# Mutational analysis of a nanobody against a Trifolium RNase H type-1 domain-containing protein

The target is an RNase H type-1 domain-containing protein from Trifolium.

Target sequence: MPASGWVCLNTDGASKGEAGASGCGGILQHDNGTWLAGFAKFLGNTTAYMAEIWGLYEGLCLARNLGITRLEVQVDSEALVKAIQGSNVGGNMYWNIMKKIQELLNLDWEIRLTHIYREANRCADILANMGSNLAANKMIYEEPPLEVRQVLFDDFRGVSLPRVVLM

Starting nanobody, numbered sequentially: EVQLAESGGGLVEPGGSLRLSCAASGRIESVLVMGWGRQAPGKQRELVATITEGGDTDYVDSVKGRFTISRDNAKNTVYLQMNSLKPEDTAVYYCNAKAILDDGTIVVSWGQGTQVTVSS

A model of the two together, with the target as the first chain:
């Protein structure tokens, strides 16, 4: 890993219907957009929001296990970002996993967490949907699976070069 | 982004006291939580004390009754009064902040650290 940059984590959740088969997924990319790792996880039957929360939790765990020290986290759930901003830990059913997320965010690394539009989160969405269909409990991808390769190619062309700004 | 500037570390005898301070600066909308962590040689960093914007505090058991955290919200500054210091308190102490920037971004950052040494 280059010493100079931030790793970007994109996560998402997916659910089939209100309480159907659900999954989460995410992608870690170097600051130049190249693939570092990805994951997909089967969650059983749960809500779309719970799946998004699990996606963030699993993504943070993966980034930590890989030794990442500067992490930009991008999610497309406005509700999740607001929950993290408010430090809301009331007695609701999300409290336990949200507490774990808050603990992970506060480890010895640098975190920036932002909301992004759904259209900018396509790889994570694909991985989350793959998770909802997994026979295994979880998959870690050291290379991009086929399902995301076209989206990665399109994103790379759309970005061009990360730093070049001409006046 | 958030810059954290720590001060107050040093060398002290067992039973002595030190007061650490840390100011947060940047394009900050609010600082939700400020706190202190420490890392002793060969150990993982541990969170020592936190204080919320509303003044709620939390401490690790090993420092309860000896350390007091406080903050000045107008200056975005956190303080750690460390009394009855023991050799096992020897560590690099890091300021920590969870903040919302003026563009809505959530930032969790650590300072560069200040050395506290308690030696007999």
């Amino acid at each position: 890993m280059p010493a100079s940059g931030w790793v970007c984590l994109n996560t998402d959740g997916a659910s089939k219907g209100e309480a159907g088969a659900s999954g989460c997924g995410g992608i870690l990319q170097h600051d130049n957009g190249t693939w570092l790792a990805g994951f997909a996880k089967f969650l059983g039957n749960t809500t779309a929001y719970m799946a998004e929360i699990w996606g963030l939790y699993e993504g943070l765990c993966l980034a930590r296990n890989l030794g990442i020290t500067r992490l930009e986290v991008q999610v497309d759930s406005e509700a999740l970002v607001k929950a993290i901003q408010g430090s809301n830990v009331g007695g609701n059913m999300y409290w336990n996993i949200m507490k774990k997320i808050q603990e992970l965010l506060n480890l010895d690394w640098e975190i920036r967490l932002t909301h992004i539009y759904r259209e900018a989160n396509r790889c994570a969405d694909i991985l989350a949907n793959m998770g909802s269909n997994l026979a295994a409990n979880k998959m870690i991808y050291e290379e991009p699976p086929l399902e995301v390769r076209q989206v990665l190619f399109d994103d790379f062309r759309g970005v061009s070069l990360p730093r070049v700004v001409l006046m | 982004e958030v810059q954290l500037a720590e001060s107050g570390g040093g060398l002290v005898e067992p039973g002595g006291s030190l007061r650490l301070s840390c100011a947060a600066s940047g394009r900050i909308e609010s600082v939700l939580v400020m706190g202190w962590g420490r890392q002793a040689p060969g150990k993982q960093r541990e969170l020592v004390a936190t204080i919320t914007e509303g003044g709620d505090t939390d401490y690790v058991d090993s420092v309860k009754g000896r350390f007091t955290i406080s903050r000045d919200n107008a200056k975005n500054t956190v303080y750690l009064q460390m009394n009855s210091l023991k050799p096992e308190d020897t560590a690099v102490y890091y300021c920590n902040a969870k903040a919302i920037l003026d563009d809505g971004t959530i930032v969790v950052s650590w300072g560069q650290g200040t050395q506290v040494t308690v030696s007999s």

All structures, and all effects of mutations on binding, are computed rather than measured.

## 1. Asn96Ser

Asn96Ser is predicted to be damaging relative to the starting design. Asn96, in the binder's CDR3, hydrogen-bonds to target Asn106, and the shorter serine may not reach this partner. The variant cannot be placed reliably on the target, and the starting design remains the running best.

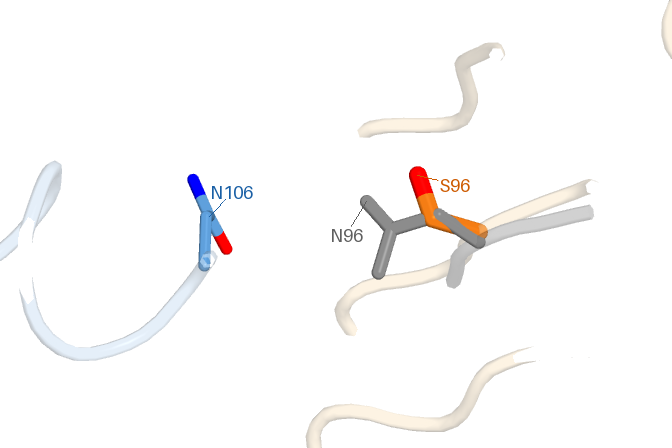
Asn96Ser beside target Asn106, with the old side chain in gray, the new one in orange and the target in blue. Throughout, dashed lines are the polar contacts of just the one model drawn; some don't hold up in repeat predictions, and the text doesn't count them.

## 2. Gly104His/Thr105Asn/Ile106Thr

The CDR3 variant Gly104His/Thr105Asn/Ile106Thr is predicted to be strongly damaging. In the running best, the Gly104 backbone hydrogen-bonds to target Gln85, and Thr105 rests against target Arg112 and Thr114. Ile106 contacts target Ile84, Gln85 and Leu113, and pairs with the Leu113 backbone. Polar threonine may suit this largely hydrophobic patch poorly, but there is no dependable structure, and the three effects cannot be separated.

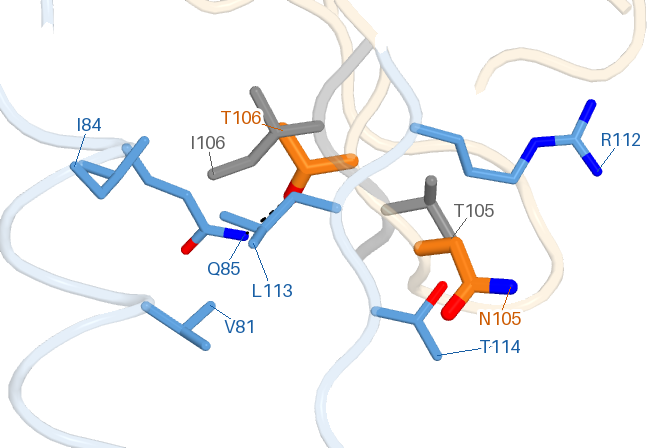
Ile106Thr and Thr105Asn with target Ile84, Gln85, Arg112, Leu113 and Thr114.

## 3. Asn96Asp/Ile106Val

Asn96Asp/Ile106Val is also predicted to be severely damaging. Aspartate would put a charge beside target Asn106, while valine offers one carbon fewer to the patch around target Ile84 and Leu113. Either could be responsible, and the variant's binding mode is uncertain.

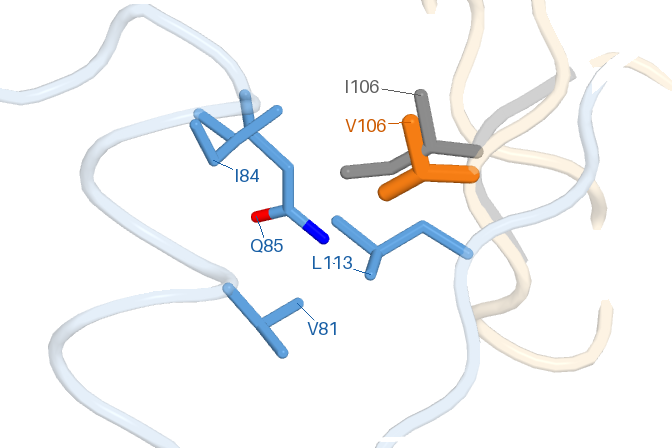
Ile106Val with target Val81, Ile84, Gln85 and Leu113.

## 4. Asp102Arg/Val108Leu

Asp102Arg/Val108Leu, in CDR3, is predicted to be advantageous and becomes the running best. Like valine, Leu108 contacts target Leu105, Asn106 and Ile111 and pairs with the Ile111 backbone. Binder position 102 has no stable contact before or after. Nearby, binder Lys98 gains packing against target Ile84, while binder Gly104 loses its bond to target Gln85. The larger leucine may fill its hydrophobic site better, although the charge reversal could also contribute.

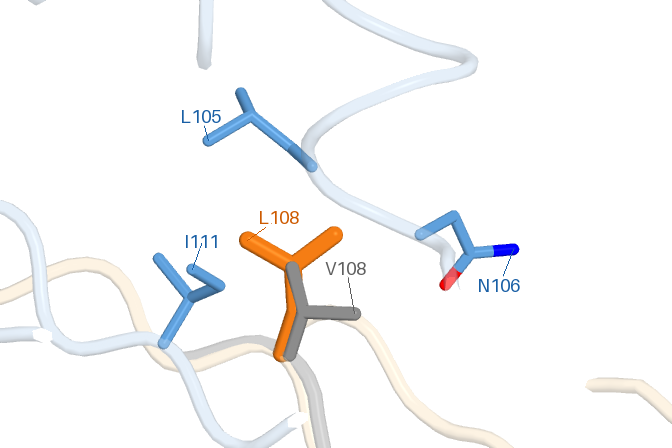
Val108Leu with target Leu105, Asn106 and Ile111.

## 5. Leu32Asn

The CDR1 mutation Leu32Asn is predicted to be advantageous and is carried forward. Leucine lies against target Gln85, whereas asparagine only grazes target Gln85, Gly86 and Ser87. Binder Gly104 recovers its hydrogen bond, but binder Lys98 loses its packing against target Ile84 and binder Ser109 its bond to target Glu110. A polar residue may suit this polar end of the target helix, though the contacts do not clearly explain the gain.

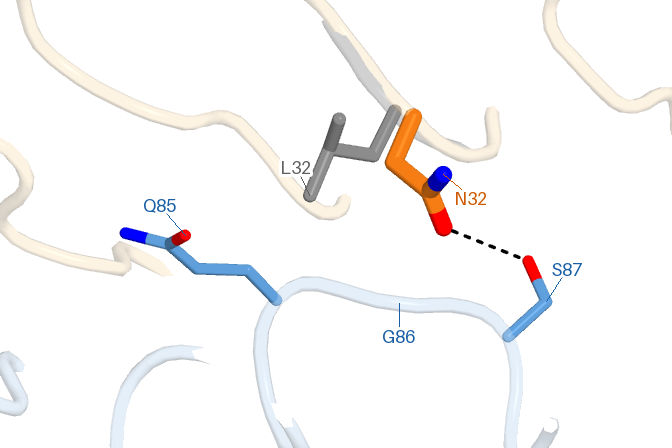
Leu32Asn with target Gln85, Gly86 and Ser87.

## 6. Asn32Arg/Val33Thr

Asn32Arg/Val33Thr is predicted to be advantageous, and both CDR1 mutations enter the running best. The long arginine replaces glancing contacts with a hydrogen bond to the target Gln85 backbone, while neither residue at binder position 33 makes a persistent contact. Binder Ser109 regains its bond to target Glu110, and binder Lys98 and Leu108 lose packing against target Gln85 and Asn106, respectively. The added bonds plausibly help, but neither mutation is tested alone.

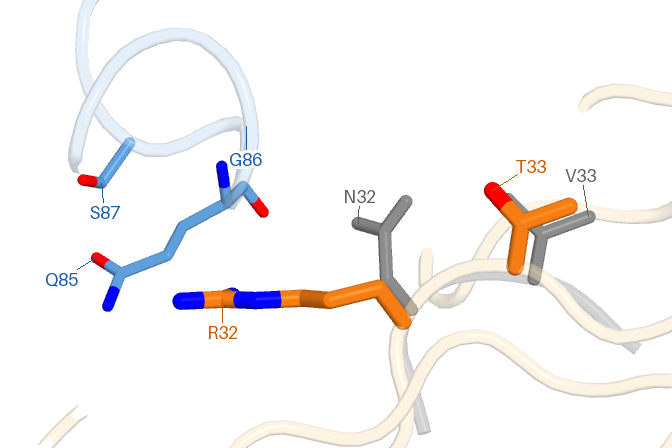
Asn32Arg/Val33Thr with target Gln85, Gly86 and Ser87.

## 7. Thr105Trp/Ile106Trp

Thr105Trp/Ile106Trp is predicted to be highly damaging. The original residues lie along target strand residues Arg112 to Thr114. Two adjacent indole rings may be too bulky to preserve that backbone pairing, although no reliable complex is available to show it.

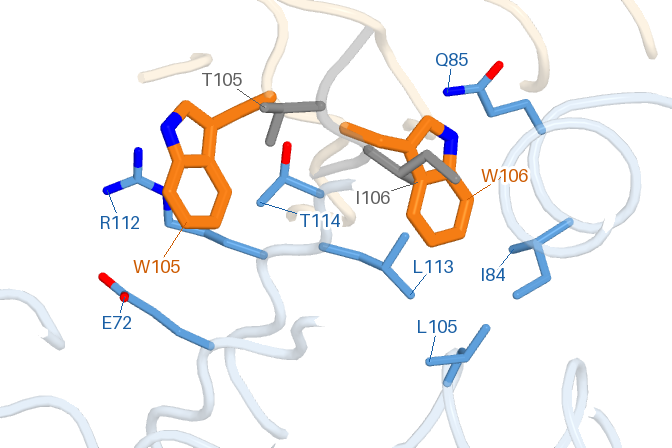
Thr105Trp/Ile106Trp with target Ile84, Gln85, Arg112, Leu113 and Thr114.

## 8. Arg32Asn/Glu53Ser/Val107Ile

Arg32Asn/Glu53Ser/Val107Ile is predicted to be advantageous and replaces the running best. Asn32 gives up arginine's bond to target Gln85, but now sits against target Gly86 and hydrogen-bonds to target Ser87. In CDR3, Ile107 packs against target Arg112, which the smaller valine only brushes. CDR2 position 53 remains without a stable contact. Binder Lys98 regains packing against target Gln85, and binder Ser109 loses its bond. Closer contact at both the target loop and strand may explain the gain, which cannot be assigned to one mutation.

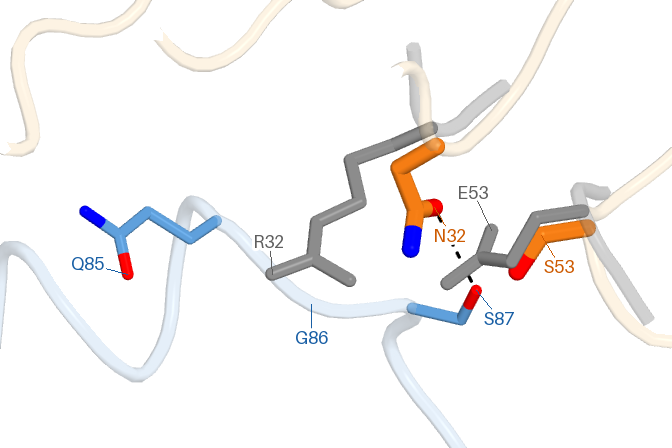
Arg32Asn and Glu53Ser with target Gln85, Gly86 and Ser87.

## 9. Asn96Ile/Ile106Ala

Asn96Ile/Ile106Ala is predicted to be strongly damaging and yields no trustworthy complex. An isoleucine side chain cannot hydrogen-bond to target Asn106, and alanine removes most of the surface that meets target Ile84 and Leu113. Both losses may matter.

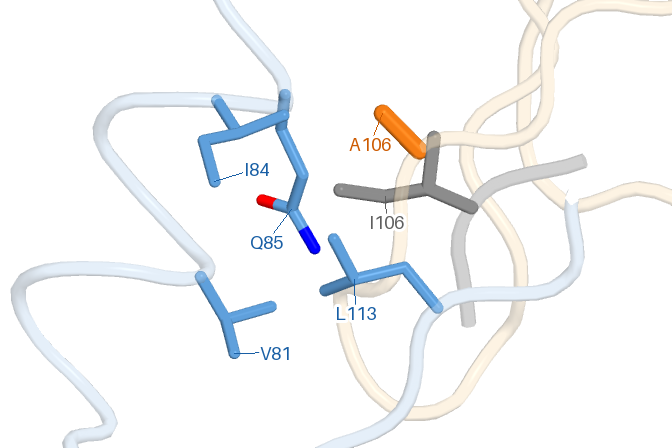
Ile106Ala, superimposed on the earlier design's pose, with target Val81, Ile84, Gln85 and Leu113.

## 10. Ile106Leu/Ile107Val

The pair Ile106Leu/Ile107Val is predicted to be severely damaging. Leu106 keeps isoleucine's partners and backbone pairing, while Val107 only skims target Ile111 and Arg112. Binder Ser109 regains its bond, but binder Asn96 and Lys98 lose theirs to target Asn106 and the target Gly86 backbone, respectively. Altered branching at binder position 106, or reduced packing at 107, may shift CDR3 enough to disturb these polar contacts.

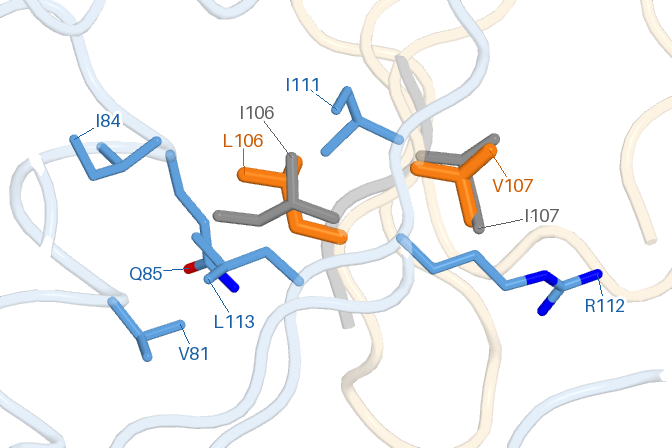
Ile106Leu/Ile107Val with target Ile84, Gln85, Ile111, Arg112 and Leu113.

## 11. Thr105Leu

On its own, Thr105Leu is predicted to be highly damaging. Threonine is small, polar and β-branched, which probably suits an extended backbone beside target Arg112 and Thr114. Leucine has none of these properties, although its own contacts cannot be assigned with confidence.

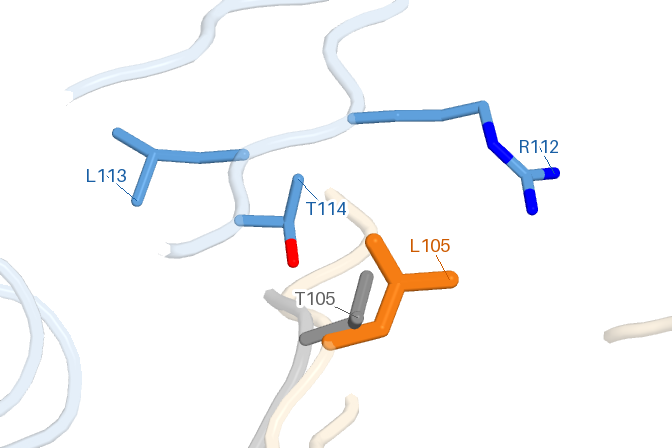
Thr105Leu with target Arg112, Leu113 and Thr114.

## 12. Asn32Arg/Thr105Glu/Ile106Met

Asn32Arg/Thr105Glu/Ile106Met is predicted to be strongly damaging, with no well-defined binding mode. It removes the asparagine that contacts target Gly86 and Ser87, but arginine is accommodated there in variant 6, so the CDR3 mutations are the likelier cause. Both replace β-branched residues with flexible ones along the target strand, and any attraction between glutamate and target Arg112 appears insufficient to compensate.

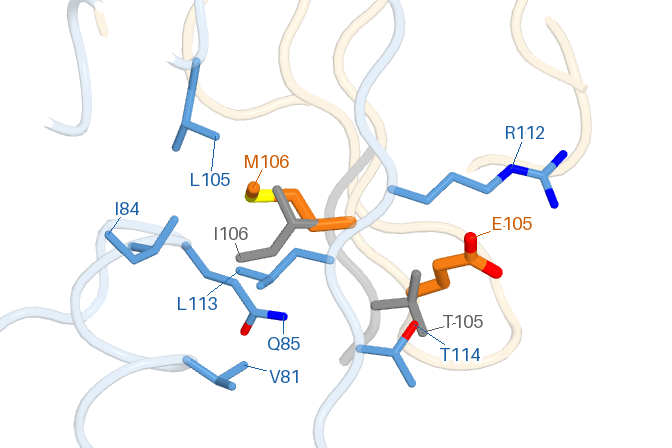
Ile106Met and Thr105Glu with target Ile84, Gln85, Arg112, Leu113 and Thr114.

## 13. Lys98Glu/Ile100Leu

In CDR3, Lys98Glu/Ile100Leu is predicted to be severely damaging. Lys98 hydrogen-bonds to target Gln102 and the backbones of target Ile84 and Gly86, and both original residues lean on target Gln85. Glutamate cannot donate hydrogen bonds to backbone carbonyls, which offers a likely explanation. However, the complex is unresolved and Ile100Leu may contribute.

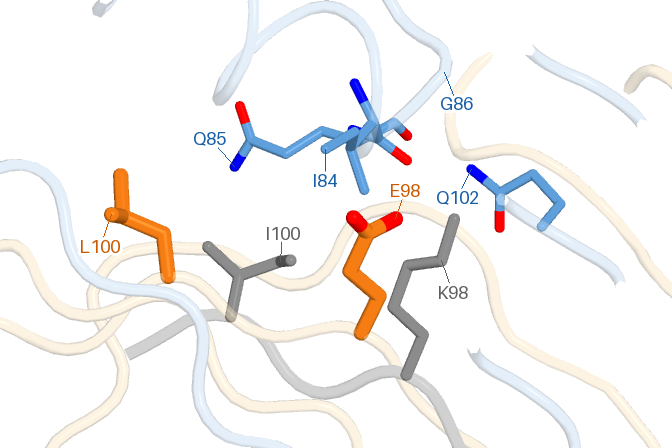
Lys98Glu/Ile100Leu with target Ile84, Gln85, Gly86 and Gln102.

## 14. Asn96Glu

The single mutation Asn96Glu is predicted to be highly damaging. A longer, charged side chain replaces the neutral amide that bonds to target Asn106, and no reliable placement is found. Together with Asn96Ser, this suggests that the site is sensitive to length and hydrogen-bonding chemistry.

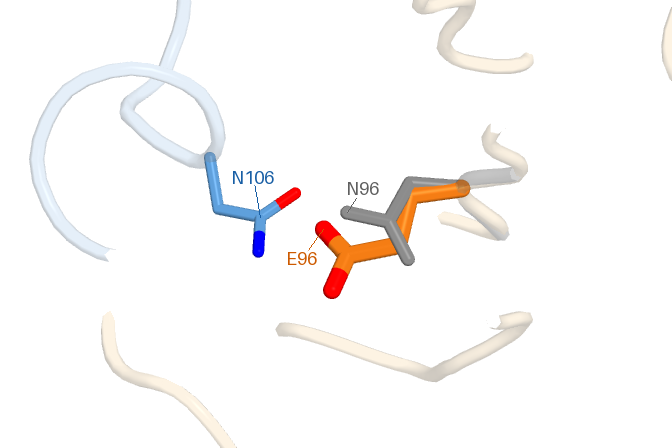
Asn96Glu, overlaid on the earlier design's pose, with target Asn106.

## 15. Asn96Ser/Lys98Leu/Thr105Val

Asn96Ser/Lys98Leu/Thr105Val is predicted to be strongly damaging. Serine is already unfavorable in variant 1, leucine cannot reproduce lysine's bonds to target Ile84, Gly86 and Gln102, and valine removes a hydroxyl beside target Arg112 and Thr114. These polar losses may add up, but the variant's geometry is too uncertain to confirm this.

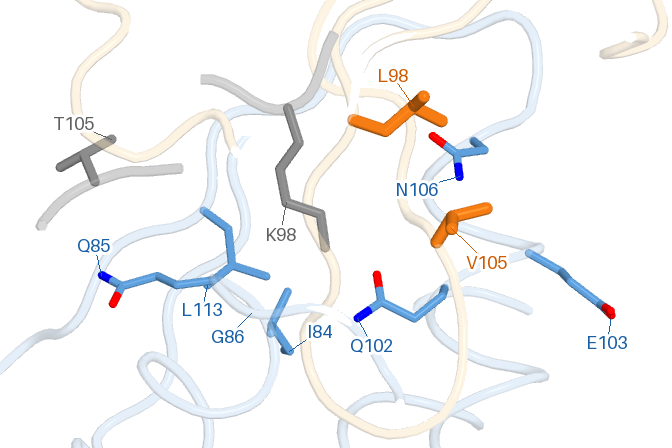
Lys98Leu and Thr105Val, placed on the earlier design's pose, with target Ile84, Gln85, Gly86, Gln102 and Leu113.

## 16. Thr52Asp/Ile106Tyr/Leu108Tyr

The combination Thr52Asp/Ile106Tyr/Leu108Tyr is predicted to be severely damaging. CDR2 position 52 loses a faint contact with target Ser87. Both tyrosines retain the earlier packing and backbone pairing, and Tyr108 adds a hydrogen bond to target Gln102. Target Asn106 gains contacts with binder Leu47, Lys98 and Tyr108 but loses its bond to binder Asn96. Lys98 also gives up its bond to target Ile84 and its packing against target Gln85. The rings may therefore displace polar interactions that matter more than the new ones.

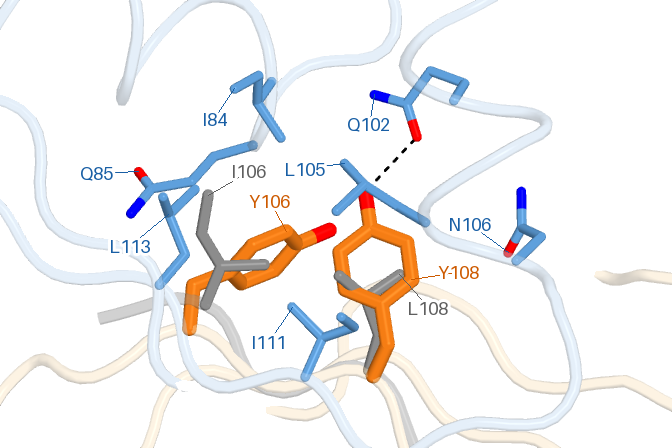
Leu108Tyr and Ile106Tyr with target Ile84, Gln102, Leu105, Asn106, Ile111 and Leu113.

## 17. Lys98Asn/Ile100Ser

Lys98Asn/Ile100Ser is predicted to be highly damaging. Asn98 keeps only the bond to the target Ile84 backbone, and Ser100 exchanges packing against target Gln85 for a hydrogen bond. Binder Gly104 loses its bond, and framework residues Arg45 and Trp110 stop packing against target Asp108. New contacts, including a salt bridge from binder Glu1 to target Arg112, do not compensate. The shorter side chains probably cannot engage the target helices as fully.

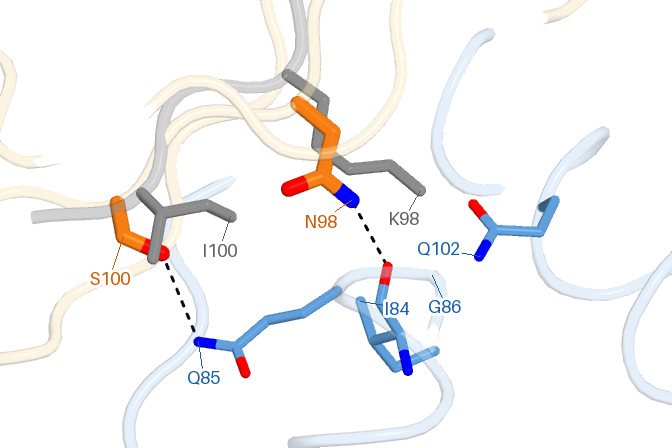
Lys98Asn/Ile100Ser with target Ile84, Gln85, Gly86 and Gln102.

## 18. Asn32Leu/Ile106Leu

Asn32Leu/Ile106Leu is predicted to be strongly damaging. Leu32 contacts target Gln85 instead of Gly86 and Ser87, while Leu106 retains isoleucine's partners. As in variant 10, binder Ser109 regains its bond, while binder Asn96 and Lys98 lose theirs to target Asn106 and Gly86. Lys98 also stops packing against target Gln85. The recurring pattern implicates the shared Ile106Leu, although variant 5 suggests that Leu32 carries its own cost.

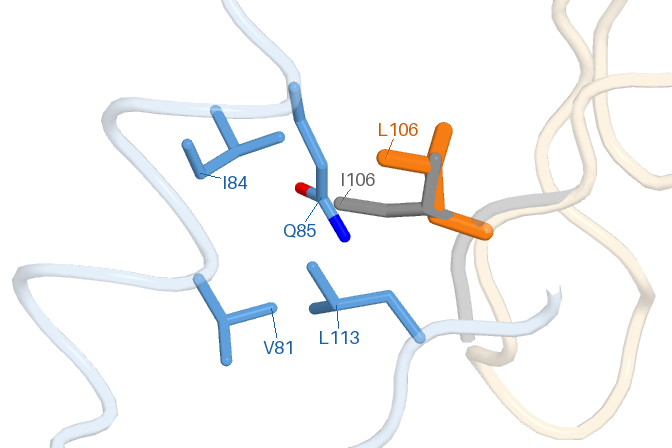
Ile106Leu with target Val81, Ile84, Gln85 and Leu113.

## Final design and target preferences

Variant 8 is the overall best, and its predicted binding is far better than that of the starting design. It carries Leu32Asn/Val33Thr/Glu53Ser/Asp102Arg/Val107Ile/Val108Leu.

Final sequence: EVQLAESGGGLVEPGGSLRLSCAASGRIESVNTMGWGRQAPGKQRELVATITSGGDTDYVDSVKGRFTISRDNAKNTVYLQMNSLKPEDTAVYYCNAKAILRDGTIILSWGQGTQVTVSS

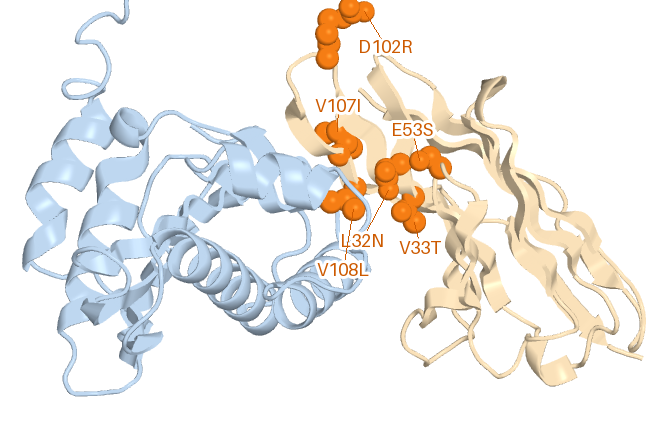
The final complex, with the target in pale blue, the binder in pale orange and side chains that differ from the start as orange spheres.

The predictions favor a CDR3 that pairs its backbone with target Ile111 and Leu113. Along this binder segment they prefer small, polar threonine at 105, isoleucine at 106, and aliphatic isoleucine and leucine at 107 and 108. Only the preference at 105 rests on a single mutation, but every variant that alters Ile106 fares much worse.

They also favor a neutral amide at binder position 96 for target Asn106, a long hydrogen-bond donor, lysine, at 98 for target Ile84, Gly86 and Gln102, and retention of Ile100 against target Gln85. Binder position 32 does better with a polar residue, asparagine or arginine, than with leucine. Framework Arg45 and Trp110 complete the interface around target Asp108 but are untested.

The changes to avoid are acidic or shortened side chains at binder positions 96 and 98, aromatic bulk along the paired strand, and even conservative replacements of Ile106. In these models, added contacts elsewhere do not make up for disturbing the bonds of binder Asn96 and Lys98.